# Mutations in a minibinder against a Lokiarchaeota Smr domain-containing protein

A helix-borne tryptophan, with aliphatic and acidic side chains nearby, is the most distinctive residue of the site studied here. The target is an Smr domain-containing protein from a Candidatus Lokiarchaeota archaeon, possibly represented by a single domain, and the binder is a helical minibinder of 94 residues.

Target sequence: MSLLEINVHGHELWGAIDEVLSVLEECKINGDGEINIIHGYKHRQVLKNYFRSNKFLVEMAREGFRLKMKDISDPAISSFVLLLL

Starting binder: ESLIERGIRALARRLRRIAERMDEAEEEEEEEELEEEFEEAIRELFREFSPEFRGLRALREARRELAELLEGNEEATRLVDRAFSEFYLEEVSQ

The predicted pose of the binder on its target:
């Protein structure tokens, strides 16, 4: 199991989504893993709200990525386990 | 070739022309007007083909094609990302 960190702080939402998907596609080759998305929290919270939403999980599942959100205490980070099929 | 694919290519040509004018703009106000024209052109595509843009896959493909045609113009690509973000945020909030 590997841990990947993706820093999308400061990106527009679409750029952040594209980066996350690119990383998830790369992870497929190596099986399950853990993913930390570093998005921030102090200013506009668009990224935080999206990556913690059920919509994000549903959209990733439609792309073939089953994610389960982990409990995490850092407000600037959303954490997930990528589940194998 | 589908109507949406033809629409994306036509949009890309239009965006390139607007980006060239933005590069040549001499005043901040002129550049801001061109940025709005750029983003409005993208919104017109979304309005015409909104059912086709309901999934991430279609949006990713359109964004990739537009970015390729803008050939490393980072400012223009950022405007594309902003318009796509605004559209997707509206869909998520509905």
């Amino acid at each position: 199991m590997s841990l990947l960190e993706i820093n999308v702080h400061g990106h527009e939402l679409w750029g952040a989504i594209d980066e996350v998907l690119s990383v998830l596609e790369e992870c497929k080759i190596n099986g399950d893993g853990e993913i930390n998305i570093i998005h921030g929290y102090k200013h506009r919270q668009v990224l935080k709200n999206y990556f913690r939403s059920n919509k994000f999980l549903v959209e990733m599942a439609r792309e073939g990525f089953r994610l389960k959100m982990k409990d995490i205490s850092d407000p600037a980070i959303s954490s997930f386990v990528l589940l194998l099929l | 070739e589908s109507l949406i694919e033809r629409g994306i290519r036509a949009l890309a040509r239009r965006l390139r022309r607007i980006a060239e004018r933005m590069d040549e703009a001499e005043e901040e106000e002129e550049e801001e007007e061109l940025e709005e024209e750029f983003e409005e052109a993208i919104r017109e595509l979304f309005r015409e083909f909104s059912p086709e843009f309901r999934g991430l896959r279609a949006l990713r493909e359109a964004r990739r094609e537009l970015a390729e045609l803008l050939e490393g113009n980072e400012e223009a690509t950022r405007l594309v990302d902003r318009a796509f973000s605004e559209f997707y945020l509206e869909e998520v909030s509905q």

All structures and binding outcomes below come from calculation, and none has been measured.

The starting binder surrounds this tryptophan, target W14, with side chains from helices 4 and 5, and forms salt bridges to target D18, E25 and E63. Mutations always refer to the binder. Each variant is built on and compared with the incumbent, the best design up to that point.

Variant 1. R63W/D81Y replaces an arginine lying against target W14 and an aspartate touching target E12. Predicted binding is essentially unchanged, and the starting design remains the incumbent. Both new rings reach W14 while binder Y88 shifts from W14 to target L13, so contacts may be traded with little net gain.

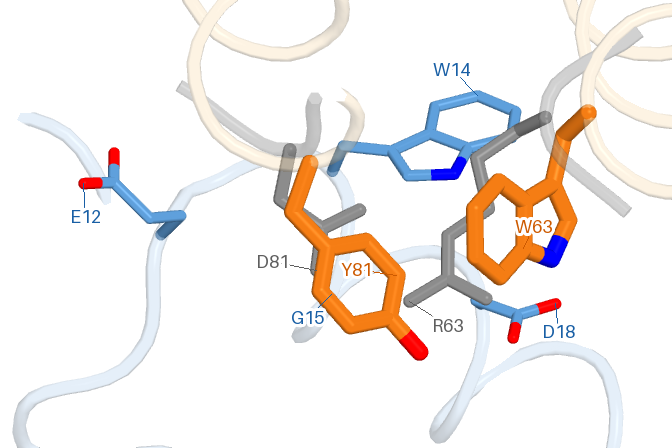
R63W/D81Y near target E12, W14, G15 and D18, with old side chains in gray, new ones in orange and target residues in blue. The close-ups each come from a single predicted structure, whose polar contacts are dashed; the text goes by what most predictions agree on, which may be fewer bonds.

Variant 2. D81Y/S85Y alters the same aspartate and a helix 5 serine that hydrogen bonds to the backbone of target L13 and W14. The pair scores below the incumbent and is dropped. The binder cannot be placed reliably. Since D81Y is tolerated in variant 1, the likelier cause is S85Y, which puts a large ring where a short side chain meets the target's main chain.

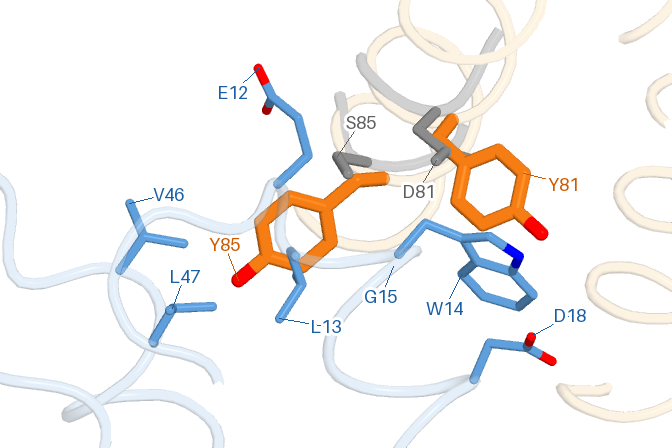
D81Y/S85Y laid onto the incumbent's pose, near target E12, L13, W14 and V46.

Variant 3. R63F changes only the helix 4 arginine beside target W14. It is predicted to bind far more tightly and becomes the incumbent. F63 keeps the W14 contact, and hydrogen bonds appear from binder R60 to target S22 and from binder D81 to the backbone of target G15. A rigid phenyl ring plausibly fits against the indole better than a flexible, charged chain.

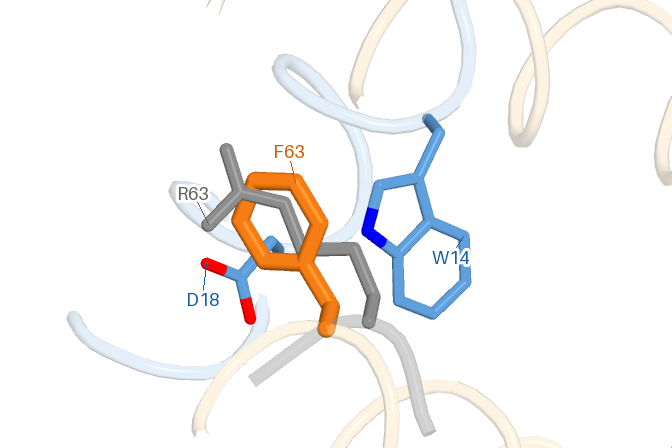
R63F with target W14 and D18.

Variant 4. E65R reverses the charge of a helix 4 residue that has no lasting contact with the target. The calculation disfavors it, and E65 stays. The arginine makes no stable contact either, so the interface does not explain the result.

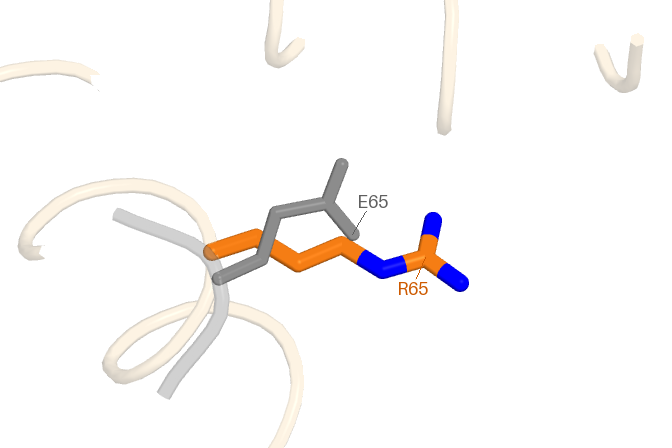
E65R, with no target residue close enough to draw.

Variant 5. D81T replaces the helix 5 aspartate now bonded to the backbone of target G15. It scores about level with the incumbent and is not adopted. T81 rests against target E12 and W14, which may offset the lost hydrogen bond.

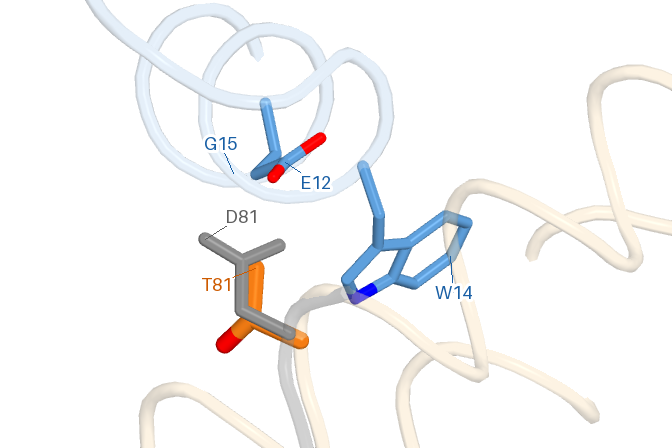
D81T with target E12, W14 and G15.

Variant 6. S50R/L56F changes a helix 3 serine outside the interface and a helix 4 leucine touching target W14, I17 and E59. Predicted binding is much stronger, and both mutations are carried forward. F56 keeps the leucine's partners and adds target L21 and E63, while binder F63 extends to target G15 and D18. R50 stays out of the interface, so better filling of a largely hydrophobic patch by F56 is the likely reason, although neither mutation is tested alone.

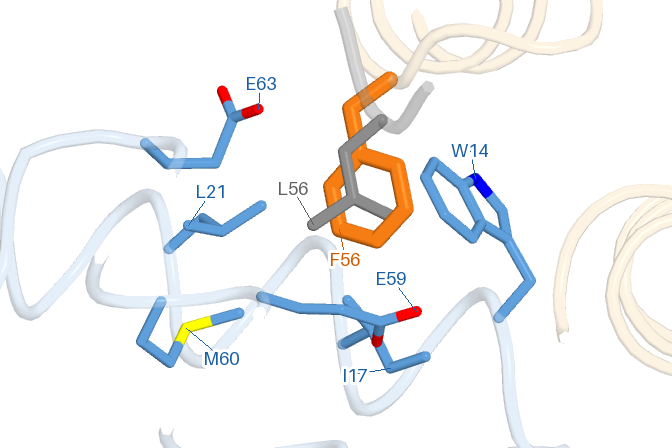
L56F among target W14, I17, L21, E59, M60 and E63.

Variant 7. F56M/F63L/L89M replaces both phenylalanines just introduced beside target W14, along with a helix 5 leucine touching target L13. It scores far below the incumbent and is discarded. No dependable binding geometry emerges. Loss of the two flat rings is a plausible cause, but the three effects cannot be separated.

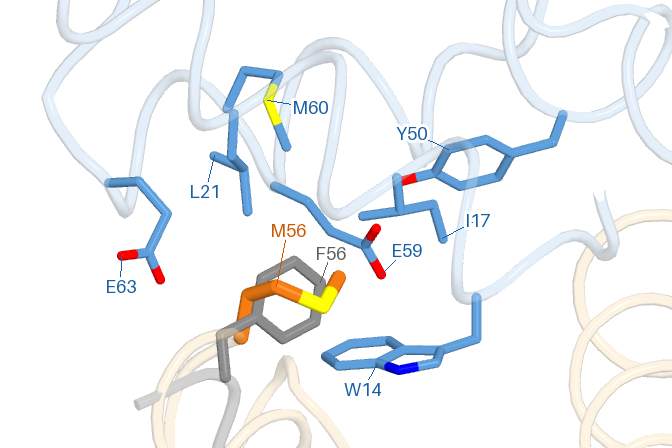
F56M near target W14, I17, L21 and Y50.

Variant 8. R60Y/F63H/D81R removes an arginine salt-bridged to target D18 and E25, a phenylalanine against W14, and an aspartate bonded to the target backbone at E12 and G15. The calculation strongly disfavors the set, and the incumbent stands. Y60 retains only a contact with target L21, H63 hydrogen bonds to W14, and R81 pairs with D18. These new bonds apparently fail to repay the loss of the earlier polar network and the phenyl ring.

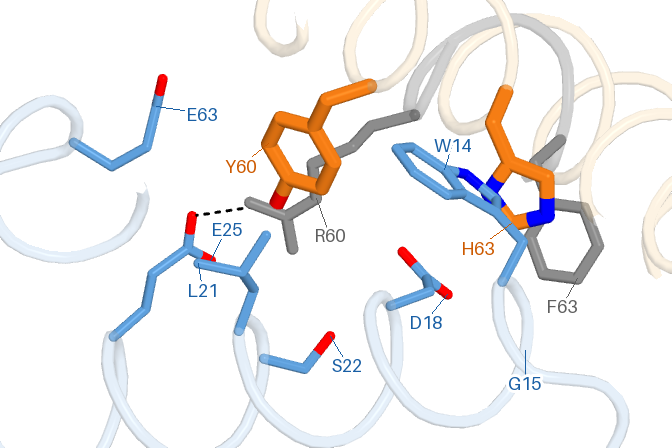
R60Y/F63H with target W14, D18, L21, S22 and E25.

Variant 9. F56Y/Y88F adds a hydroxyl to the ring beside target I17 and L21, and removes one from the helix 5 tyrosine that touches target Y50 and hydrogen bonds to target E59. The exchange is predicted to weaken binding greatly and is not kept. Y56 stays in the patch and bonds to Y50, while F88 loses E59. Burying a polar group, losing the E59 bond, or both could be responsible.

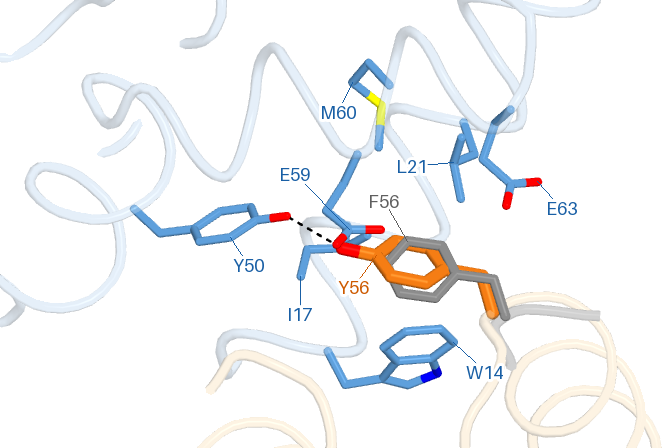
F56Y with target W14, I17, L21, Y50 and E59.

Variant 10. A19L enlarges a helix 1 alanine away from the target. Predicted binding is weaker, so A19 remains. L19 does not engage the target, but binder Y88 switches its hydrogen bond from target E59 to Y50. Altered packing within the binder is possible, though the contacts give no clear cause.

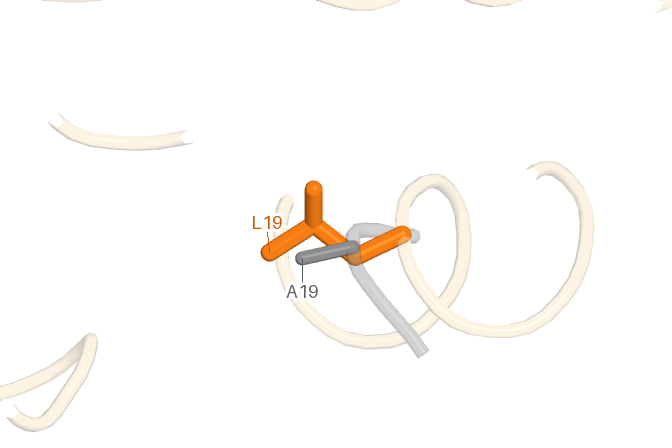
A19L, with no target residue within drawing range.

Variant 11. A58G/R60K/V92M changes the arginine that reaches target W14, D18, L21, S22 and E25, plus residues in helices 4 and 5 that currently lack persistent target contacts. It scores above the incumbent and replaces it. K60 touches L21 and pairs with target E63, while binder R64 lies against D18 and forms salt bridges to D18 and E25. M92 reaches target Y50 and K55, binder F56 adds target M60, and G58 stays outside the interface. The gain may reflect methionine's longer reach or the rearranged charge pairs, but no single mutation can be credited.

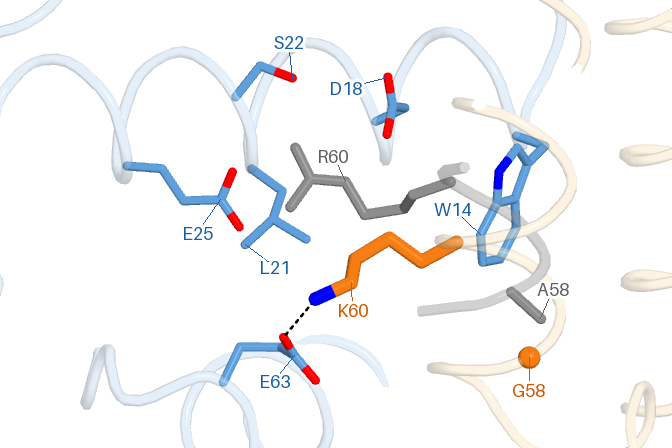
A58G/R60K near target D18, L21, E25 and E63.

Variant 12. R57K/R82Y replaces a helix 4 arginine that pairs with target E63 and bonds to the backbone of target R62, and a helix 5 arginine that only grazes target E12. The variant is predicted to bind far more weakly and is rejected. Its placement is uncertain. Lysine keeps the charge but may not reproduce arginine's reach and hydrogen bonding, and R82Y may also contribute.

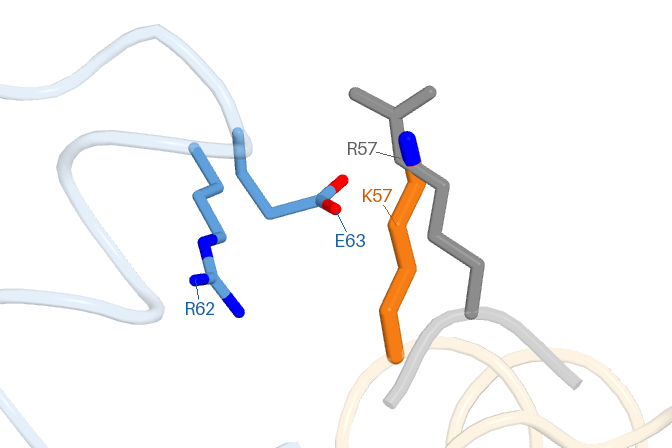
R57K laid onto the incumbent's pose, beside target R62 and E63.

Variant 13. F56Y, now alone, modifies the ring contacting target W14, I17, L21, E59, M60 and E63. It scores far below the incumbent, and F56 is retained. The model finds no reliable pose. The added hydroxyl is enough to cause the drop, probably because it is costly to fit and bury here, which would also account for variant 9.

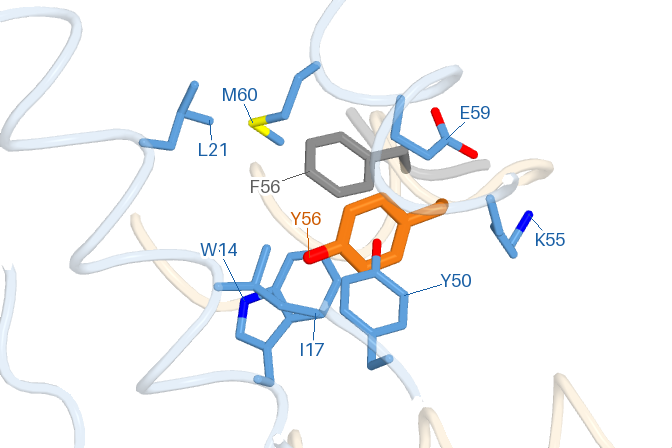
F56Y laid onto the incumbent's pose, among target W14, I17, L21, Y50 and M60.

Variant 14. F84N puts a small amide in place of a helix 5 ring touching target W14. Predicted binding is much weaker, and the incumbent is unchanged. The complex is no longer well defined, suggesting that F84 supplies needed hydrophobic cover for W14, supports the binder's own fold, or both.

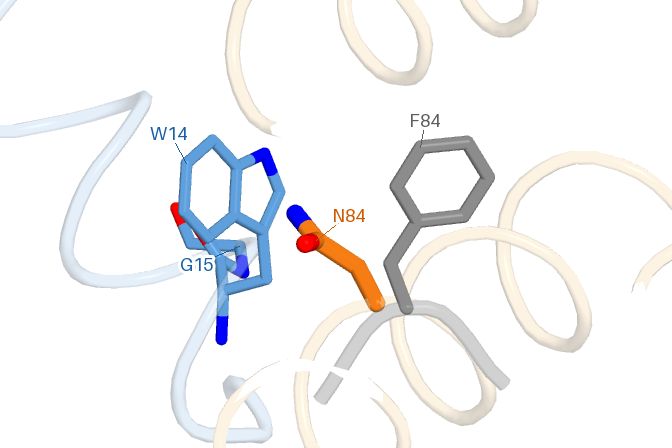
F84N laid onto the incumbent's pose, beside target W14 and G15.

Variant 15. K60W/M92L replaces the lysine paired with target E63 and the methionine against target Y50 and K55. The pair is heavily disfavored by the calculation and set aside. New contacts cannot be assigned with confidence. As in variant 8, an aromatic ring displaces a positive charge near acidic target residues, a plausible cost that neither variant isolates.

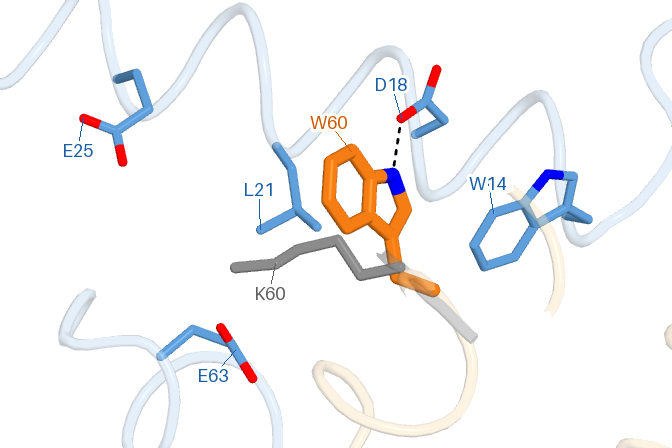
K60W with target W14, D18, L21, E25 and E63.

Variant 16. L59Y/F63Y substitutes two helix 4 residues touching target W14, the second also touching target D18. It is predicted to bind more weakly and is not adopted. Both tyrosines keep those contacts, but hydrogen bonds from binder R64 to target S22 and from binder Y88 to target Y50 disappear. The added bulk may shift the binder on the site.

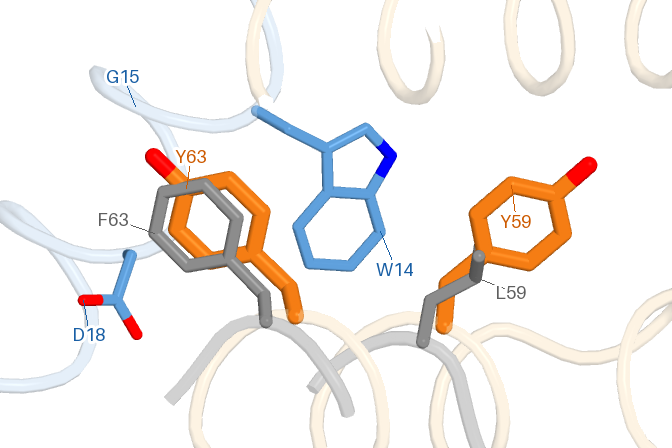
L59Y/F63Y with target W14, G15 and D18.

The best design overall is variant 11, which carries S50R/L56F/A58G/R60K/R63F/V92M. It is predicted to bind far more tightly than the starting design, and its interface is modelled with confidence.

Final binder: ESLIERGIRALARRLRRIAERMDEAEEEEEEEELEEEFEEAIRELFREFRPEFRGFRGLKEAFRELAELLEGNEEATRLVDRAFSEFYLEEMSQ

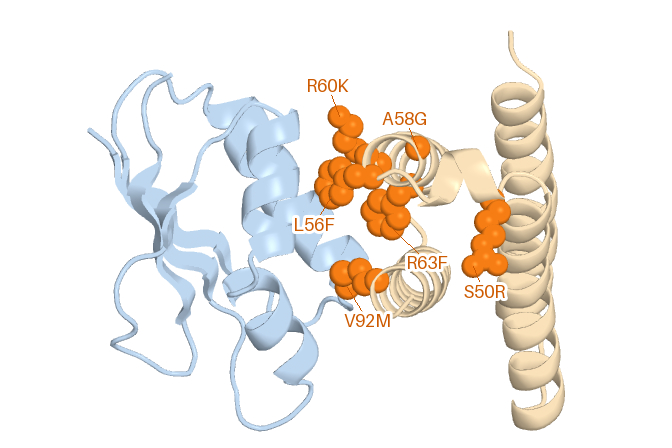
The final complex, with the target in pale blue, the binder in pale orange and side chains that differ from the start as orange spheres.

The predictions favor a hydrophobic enclosure for target W14 and the adjoining I17 and L21. Phenylalanine is preferred at binder positions 56, 63 and 84, each supported by a single-mutation comparison, with L59 and Y88 completing the enclosure. Along helix 5, the favored design has a small hydrogen-bonding residue at 85 against the target backbone, and hydrophobic L89 and M92 against target L13 and Y50, respectively. Position 81 is more permissive, accepting threonine in place of aspartate.

Around this core, the predictions favor positive side chains, with binder R57 and K60 facing target E63 and binder R64 facing target D18 and E25. They argue most clearly against a hydroxyl on the ring at 56 and a small polar residue at 84. Combined mutations suggest, less firmly, avoiding aromatic rings at 60 and 85, lysine at 57, tyrosine at 59, and aliphatic or more polar replacements for the phenylalanines at 56 and 63.